Engineer: What is the starting design, and how does it sit on its target?

The target is a bacterial Ada DNA repair metal-binding domain-containing protein, possibly just one domain of it: MIYHHSNLNEKEVRTLIRKGEIILAGHKRLKIYGTLKCTSGKRMKKENRVFFNSENEAQKLGFRPCGHCMRVAYKEWKDGFVHQSNKP

The starting binder is an antibody Fv: VH: EVKLLESGPGLVAPSESLSITCTISGFSLTDYEVSWIRQPPGKGLEWLGVILTDGDAFFNSLFKSRLSITRDNSKSQVFLEMDSLQTDDTAMYYCAKGEDFGPIEYWGQGTSVTVSS VL: EIVMTQSPKFMSTSIGDRVNITCKATQNVDEPVTWYQQKPGQSPQALIFLADDRFTGVPARFTGSGSGTDFTLTINNVKSEDLADYFCLQELDDPDTFGSGTKLEIK

The predicted pose of the binder on its target:
């Protein structure tokens, strides 16, 4: 189940976290997911933030892992969609 | 082939504004973020800000909102604007490519800006 | 802001040596630390991301290690082409901050 941060107050978010109903956050426009603790979320307005209950749920919705906090998943994602990166 | 090329005024008088254009090729601004970094002569690098693939921009607060970053996707260009330049704003200015919420990877060649009377 | 302090500021070494360059953060930065090489007259080139992963095409003699507050770039078997300035970058918290830099010279 996907939750939109714009529809939740701070107390509701804390409750969902305690119940284990959300464990990841995402940027709905950029289609990137990461841990709830990832500080890259400072580059994310509340209107763009969504929450997931599993990594599988995020991936099924087309989100890719964050390159700052989802290190293993990000490397696997990058290797699976490798493109040549040439230096100028 | 990924390329970024900065183009700026070279010489700017104190208190005036700076405009630098980053022209990119080999990737799309809707797929990769662009950061701006500067390097004062003989000194380290300073991160200025970033424009994400959705067009939202974020800035180093130490520059006290003197900065603006915008883009024109159809021209493959990103623009850095900086107000109220002083001599300590003299630096090499770079744009650089990375994935949103990922490492800064490819850098342009840089453009030199000197702030002097 | 997070301050990244590099040491040494300056180092002179011989071809074939092993060099360690350190970066120390003022607070825990986890692992989103990137290392760059800047040869004289050139723009920076990326070496290592996420503290210990090499970018494509980077020679294996460059290795990264560390987590938390202490990060190390190791250059094994130094070559003449390694003459450069080296910088770390943390991307955990805004603003992104670079280390103070290390100038590596070859005897």
């Amino acid at each position: 189940m996907i939750y939109h941060h714009s529809n939740l107050n701070e107390k509701e978010v804390r409750t969902l976290i305690r119940k284990g109903e959300i464990i990841l956050a995402g940027h709905k426009r950029l289609k990137i997911y990461g841990t709830l603790k990832c500080t890259s979320g400072k580059r994310m307005k509340k209107e763009n933030r969504v929450f997931f209950n599993s990594e599988n749920e995020a991936q099924k919705l087309g989100f890719r892992p964050c390159g700052h906090c989802m290190r293993v998943a990000y490397k696997e994602w990058k290797d699976g969609f490798v493109h040549q990166s040439n230096k100028p | 082939e990924v390329k970024l090329l900065e183009s700026g005024p070279g010489l700017v008088a104190p208190s005036e504004s700076l405009s630098i254009t980053c022209t990119i090729s080999g990737f799309s601004l809707t797929d990769y973020e662009v950061s701006w970094i500067r390097q004062p002569p003989g000194k380290g690098l300073e991160w200025l800000g970033v424009i994400l693939t959705d067009g939202d921009a974020f800035f180093n607060s130490l520059f006290k909102s003197r900065l603006s970053i915008t883009r024109d996707n159809s021209k493959s260009q990103v623009f850095l604007e900086m107000d109220s330049l002083q001599t300590d704003d003299t630096a090499m200015y770079y744009c650089a490519k990375g994935e949103d919420f990922g490492p800064i990877e490819y850098w342009g060649q840089g453009t030199s800006v000197t702030v002097s009377s | 802001e997070i301050v990244m302090t590099q040491s040494p500021k300056f180092m002179s070494t011989s071809i074939g040596d092993r060099v360690n360059i350190t970066c120390k953060a003022t607070q825990n930065v986890d692992e989103p630390v990137t290392w760059y090489q800047q040869k004289p007259g050139q723009s920076p080139q990326a070496l290592i991301f996420l503290a210990d992963d090499r970018f494509t095409g980077v020679p294996a003699r460059f290795t990264g290690s560390g987590s938390g507050t202490d990060f190390t770039l190791t250059i094994n078997n130094v070559k003449s082409e390694d003459l450069a300035d080296y910088f770390c970058l943390q991307e955990l918290d805004d603003p992104d901050t670079f280390g103070s830099g290390t100038k590596l010279e070859i005897k």

Analyst: All structures and binding outcomes here are computed, not measured. Numbering runs sequentially along each chain, without an antibody numbering scheme.

The Fv brings acidic loops to a basic surface. Heavy-chain CDR-H3 lies against the target's Leu30, Ile32, Gly67, His68 and Tyr74. The target's Arg43 meets heavy-chain Trp47, Val50 and Phe58 and pairs with light-chain Asp94 and Asp96. Other light-chain carboxylates reach the target's Lys42, Arg71 and Lys75.

Engineer: Would heavy-chain Gly102Ala help or hurt the interaction with the target?

Analyst: Hurt, and badly, by the prediction. In CDR-H3, Gly102 hydrogen-bonds through its backbone to the target's His68. With alanine, no reliable binding arrangement emerges. I infer that there is no room for even a methyl group, or that the loop needs a backbone shape only glycine adopts easily.

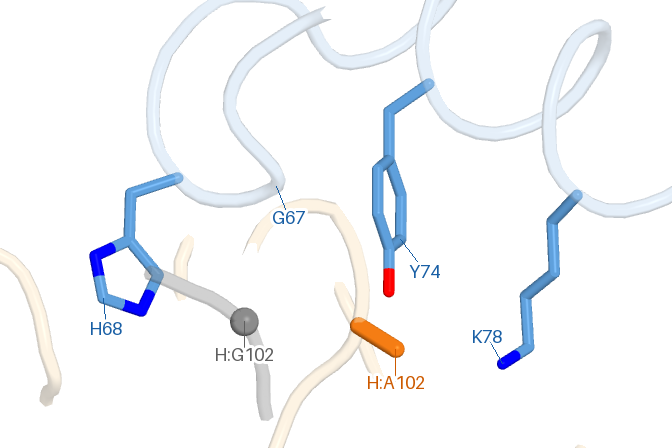
Heavy-chain Gly102Ala, laid onto the earlier pose near target Gly67, His68 and Tyr74, with old side chains gray, new ones orange and target residues blue. In every panel, a dashed line is a polar contact in that particular model; a bond that most other predictions lack is treated as absent in the text.

Engineer: What's heavy-chain Glu99Leu likely to do to binding?

Analyst: Likely diminish it. This CDR-H3 glutamate hydrogen-bonds to the target's Tyr74, forms a salt bridge with Lys78 and rests against Trp77. Leucine keeps only the Trp77 contact, which suggests that hydrophobic packing cannot make up for the carboxylate.

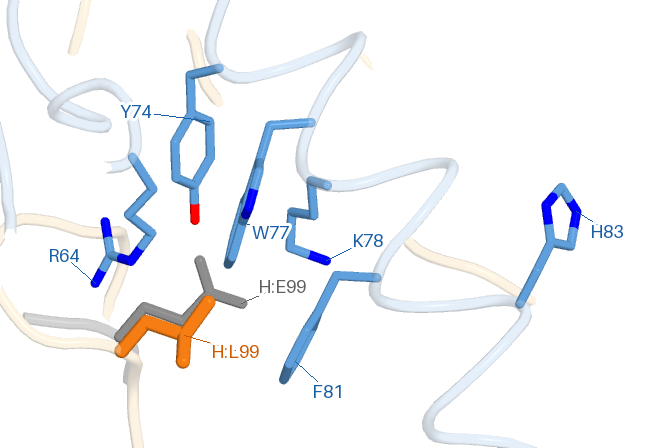
Heavy-chain Glu99Leu with target Tyr74, Trp77 and Lys78.

Engineer: How does the heavy-chain Gly102Tyr/light-chain Leu92Met variant stack up against the running best on binding?

Analyst: Far behind it in the prediction. Both original residues make backbone hydrogen bonds, Gly102 to the target's His68 and Leu92, in CDR-L3, to Thr39. The variant cannot be placed with confidence. Since alanine alone is disruptive at 102, tyrosine is the likelier cause, but methionine's effect is unknown.

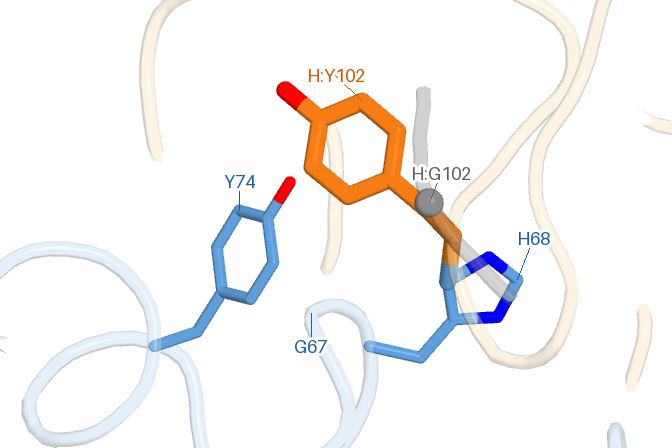
Heavy-chain Gly102Tyr with target Gly67, His68 and Tyr74.

Engineer: Would heavy-chain Leu52Met/Thr53Ser help or hurt?

Analyst: Help, the prediction says, and this becomes the running best. In CDR-H2, Leu52 only grazes the target's Leu30 and Arg43, whereas methionine settles against Arg43, perhaps because its flexible chain reaches farther. Ser53, like threonine, just brushes Leu30. Heavy-chain Asp56 also gains a salt bridge to the target's Arg29, and heavy-chain Phe101 adds packing against His27 and Leu30. Neither replacement can take sole credit.

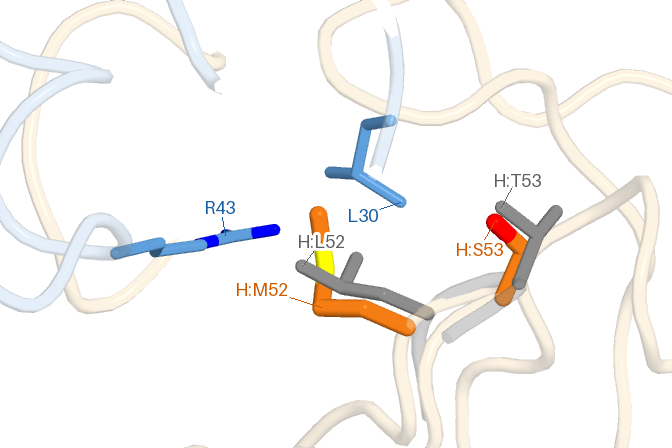
Heavy-chain Leu52Met/Thr53Ser with target Leu30 and Arg43.

Engineer: What's light-chain Asp53Glu likely to do to binding?

Analyst: Likely nothing, so it is not kept. The CDR-L2 aspartate already packs and pairs with the target's Lys75, and the longer glutamate reaches Arg71 as well. Meanwhile the target's Arg29 trades its salt bridge to heavy-chain Asp56 for a backbone hydrogen bond with heavy-chain Asp54. Either acid seems to suit this basic patch.

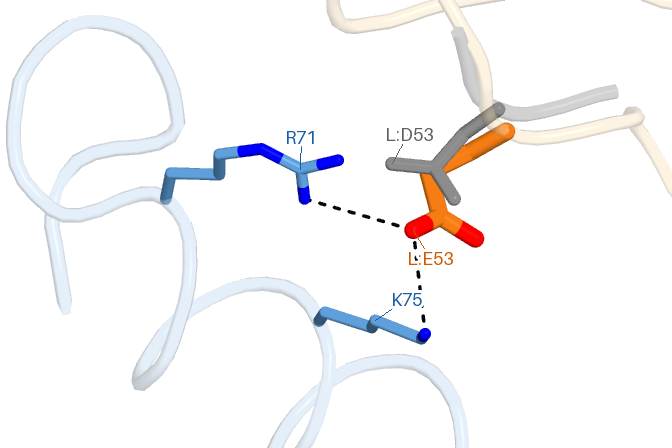
Light-chain Asp53Glu with target Arg71 and Lys75.

Engineer: How does light-chain Leu92His stack up against the running best?

Analyst: Ahead of it on predicted binding, so it carries forward. Histidine preserves the backbone hydrogen bond to the target's Thr39 and adds packing against that residue, plausibly because a flat, polar ring fits well beside threonine. The target's Arg29 switches partners as in the previous trial, where no net gain followed, so the new packing is the likelier explanation.

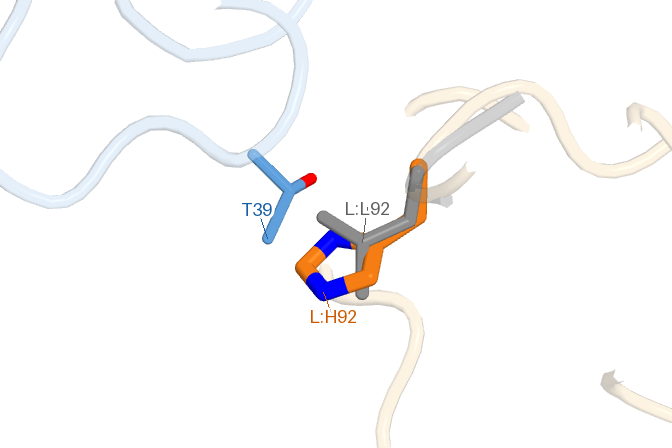
Light-chain Leu92His with target Thr39.

Engineer: Would heavy-chain Ser53Pro/Phe101Met help or hurt the interaction?

Analyst: It is predicted to hurt severely. Ser53 hardly meets the target's Leu30, but Phe101 in CDR-H3 nestles among His27, Leu30, Ile32, Ser40 and Arg43, with a backbone-to-backbone hydrogen bond to Gly67. The variant has no dependable pose. Losing the ring could leave that site poorly filled, or proline could distort CDR-H2.

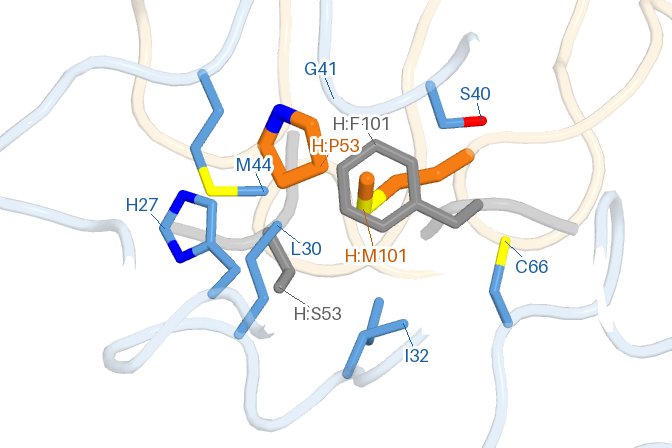
Heavy-chain Ser53Pro/Phe101Met with target His27, Leu30, Ile32 and Ser40.

Engineer: What's heavy-chain Ser53Gly/Pro103Leu likely to do to binding?

Analyst: Likely diminish it sharply. Pro103 in CDR-H3 lies against the target's Tyr74, while Ser53 is at the margin by Leu30. How the variant would sit is uncertain. Both replacements give the backbone more freedom, so loosened loops are a possible cause, though I cannot separate their effects.

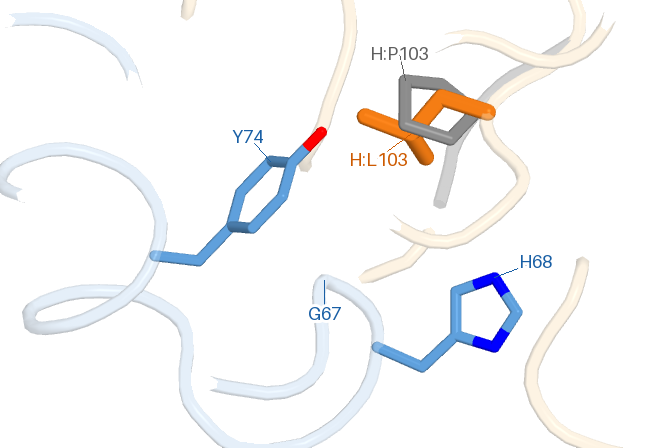
Heavy-chain Pro103Leu, laid onto the earlier pose, with target Gly67, His68 and Tyr74.

Engineer: How does heavy-chain Gly102Asp/light-chain Asp93Asn compare with the running best?

Analyst: It is predicted to fall far behind, with no trustworthy pose. Asparagine removes the CDR-L3 charge that pairs with the target's Lys42, and aspartate adds a side chain where glycine bonds to His68. Alanine, tyrosine and aspartate at 102 all accompany this result, pointing to a need for glycine. The cost of Asp93Asn itself stays unknown.

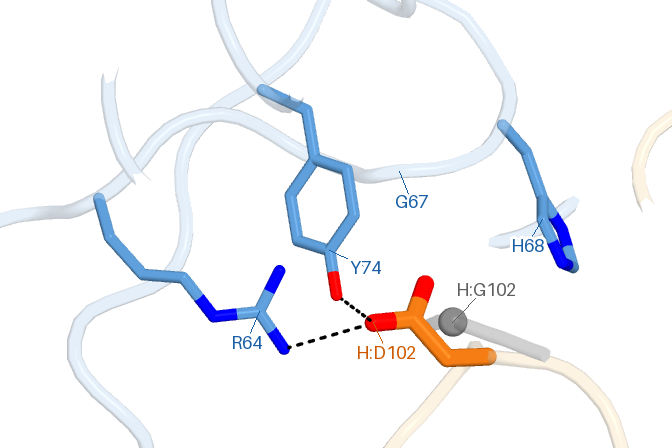
Heavy-chain Gly102Asp with target Arg64, Gly67, His68 and Tyr74.

Engineer: Would heavy-chain Ser53Tyr/Asp100Val help or hurt?

Analyst: Hurt a great deal, as modelled. Asp100 in CDR-H3 leans on the target's Leu30 and makes a backbone hydrogen bond to Arg64. The variant finds no convincing placement. Valine removes a charge near that arginine and branches close to the backbone, while tyrosine adds bulk where serine skims Leu30. Either might be responsible.

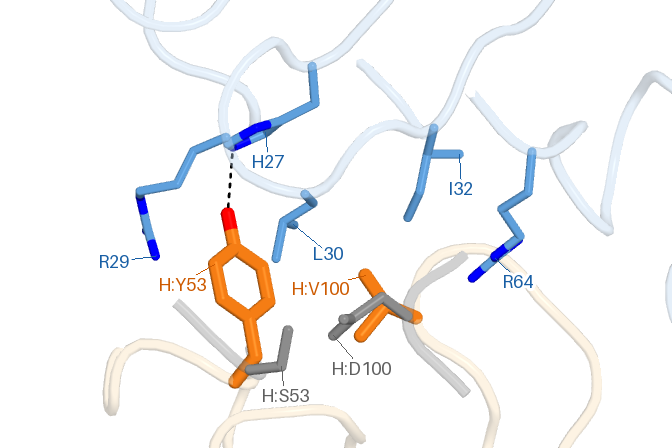
Heavy-chain Ser53Tyr/Asp100Val with target Arg29, Leu30 and Arg64.

Engineer: What's heavy-chain Met52Trp/Phe58Tyr likely to do to binding?

Analyst: Likely enhance it, making this the running best. Both CDR-H2 positions keep their packing against the target's Arg43, and tryptophan spans to Leu30 too. Aromatic faces suit arginine's flat, charged end, and the broader ring may fill more space, though Tyr58 could share the credit. Light-chain Glu91 gains a backbone hydrogen bond to the target's Ser40. The predicted gain comes despite heavy-chain Glu99 losing its bond to Tyr74 and heavy-chain Phe101 losing contact with His27 and Arg43.

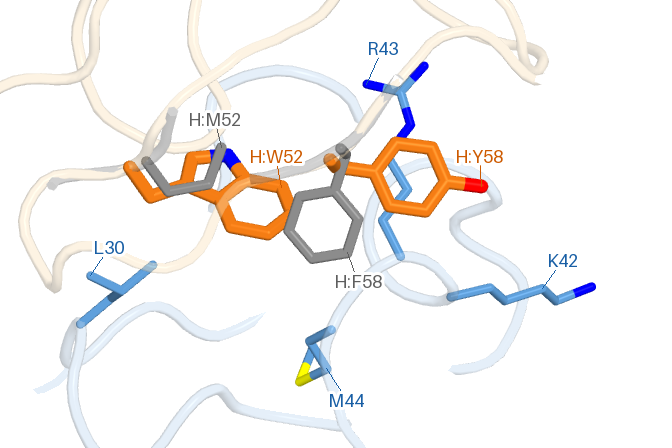
Heavy-chain Met52Trp/Phe58Tyr with target Leu30 and Arg43.

Engineer: How does heavy-chain Tyr58Gln/light-chain Phe49Met stack up against the running best?

Analyst: Far behind on predicted binding. Gln58 still contacts the target's Arg43, but that arginine loses its packing with heavy-chain Trp47 and its salt bridge to light-chain Asp94. Phe49, a framework residue, rests on the target's Tyr74 and Lys78, whereas methionine only skims Lys75 and Lys78. New contacts from light-chain His92 to the target's Thr39 and Ser40 do not compensate. One or both aromatic rings seem to matter.

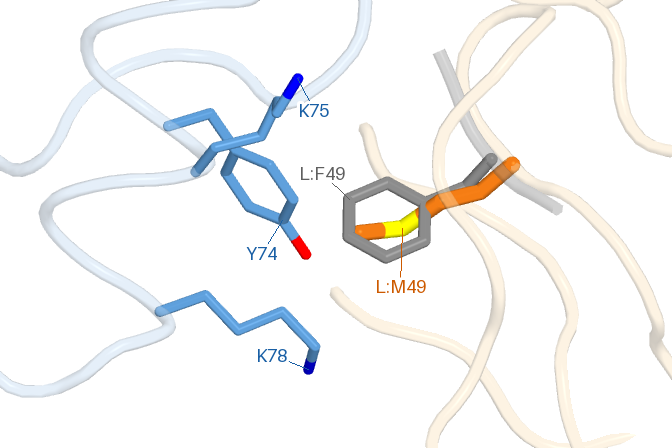
Light-chain Phe49Met with target Tyr74, Lys75 and Lys78.

Engineer: Would heavy-chain Asp31Thr help or hurt the interaction?

Analyst: Neither, really, in the prediction, and the running best stands. Neither residue at this CDR-H1 position makes a lasting contact with the target, which probably explains why the charge is dispensable.

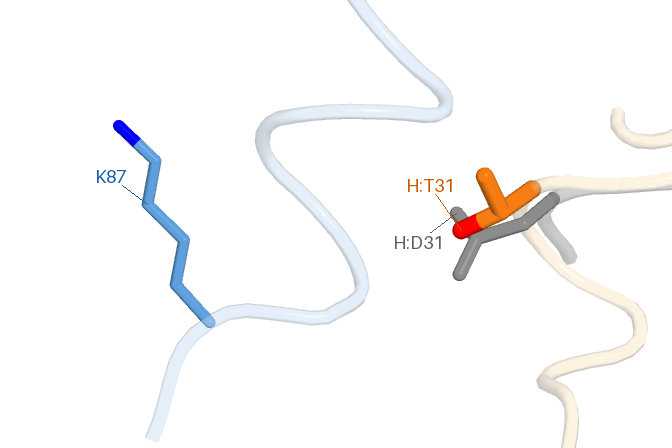
Heavy-chain Asp31Thr with target Lys87.

Engineer: What's heavy-chain Pro103Ile/light-chain Leu50Phe likely to do to binding?

Analyst: Likely diminish it greatly, and the Fv shifts on the target. Pro103 packs against the target's Tyr74, and Leu50 in CDR-L2 against Arg71, Tyr74 and Lys75. Afterwards, isoleucine merely grazes Arg43 and phenylalanine has no stable contact. Light-chain Phe49 loses the target's Tyr74 and Lys78, and heavy-chain Glu99 loses a salt bridge to Arg64. The fit around that target helix may be too close for one or both larger side chains.

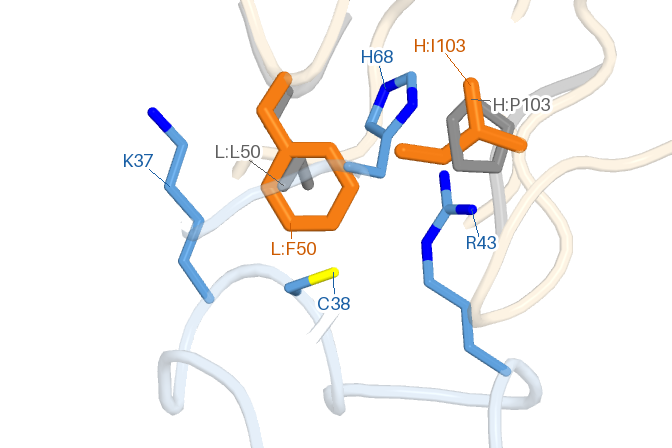
Heavy-chain Pro103Ile/light-chain Leu50Phe, with the old binder laid onto the new pose, near target Lys37, Cys38, Arg43 and His68.

Engineer: How does heavy-chain Asp100Glu/Phe101Leu compare with the running best?

Analyst: It is predicted to trail by a wide margin. Glu100 keeps aspartate's contacts with the target's Leu30 and Arg64. Leu101 retains Ser40 and the backbone bond to Gly67, but exchanges Leu30 and Ile32 for Gly41 and Cys66. Heavy-chain Glu99 loses its Arg64 salt bridge, although hydrogen bonds appear to the target's His27, His68 and Tyr74. I suspect the lost hydrophobic packing, but the replacements are not tested separately.

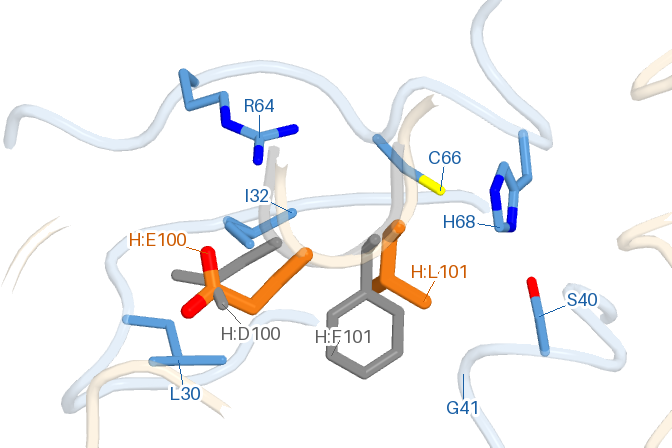
Heavy-chain Asp100Glu/Phe101Leu with target Leu30, Ile32, Ser40, Arg64 and Cys66.

Engineer: Which design comes out best overall?

Analyst: The one carrying heavy-chain Leu52Trp/Thr53Ser/Phe58Tyr and light-chain Leu92His. It is predicted to bind far better than the start, with a confidently modelled interface.

Its sequence is: VH: EVKLLESGPGLVAPSESLSITCTISGFSLTDYEVSWIRQPPGKGLEWLGVIWSDGDAYFNSLFKSRLSITRDNSKSQVFLEMDSLQTDDTAMYYCAKGEDFGPIEYWGQGTSVTVSS VL: EIVMTQSPKFMSTSIGDRVNITCKATQNVDEPVTWYQQKPGQSPQALIFLADDRFTGVPARFTGSGSGTDFTLTINNVKSEDLADYFCLQEHDDPDTFGSGTKLEIK

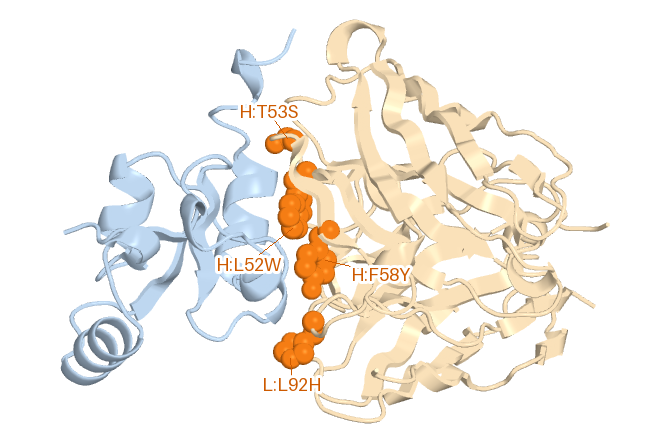
The final complex, with the target pale blue, the binder pale orange and side chains that differ from the start as orange spheres.

Engineer: So what does this target want from a binder?

Analyst: The predictions favor aromatic packing surrounded by acidic side chains. The target's Arg43 is best served by heavy-chain Trp47, Trp52 and Tyr58, with light-chain Asp94 and Asp96 supplying countercharge. Its Leu30 and Ile32 appear to prefer a ring at heavy-chain 101, and its Tyr74 sits well against heavy-chain Pro103 and light-chain Phe49 and Leu50. Much of that evidence comes from paired replacements.

Single replacements support glycine at heavy-chain 102 by the target's His68, glutamate over leucine at heavy-chain 99, histidine at light-chain 92 by Thr39, and either acid at light-chain 53 by Lys75. The predictions argue against adding a side chain at heavy-chain 102, stripping the charge from heavy-chain 99, or giving up interface rings. Every trial that alters heavy-chain 99 to 103 lowers predicted binding, so they favor leaving that stretch intact and refining the packing beside it.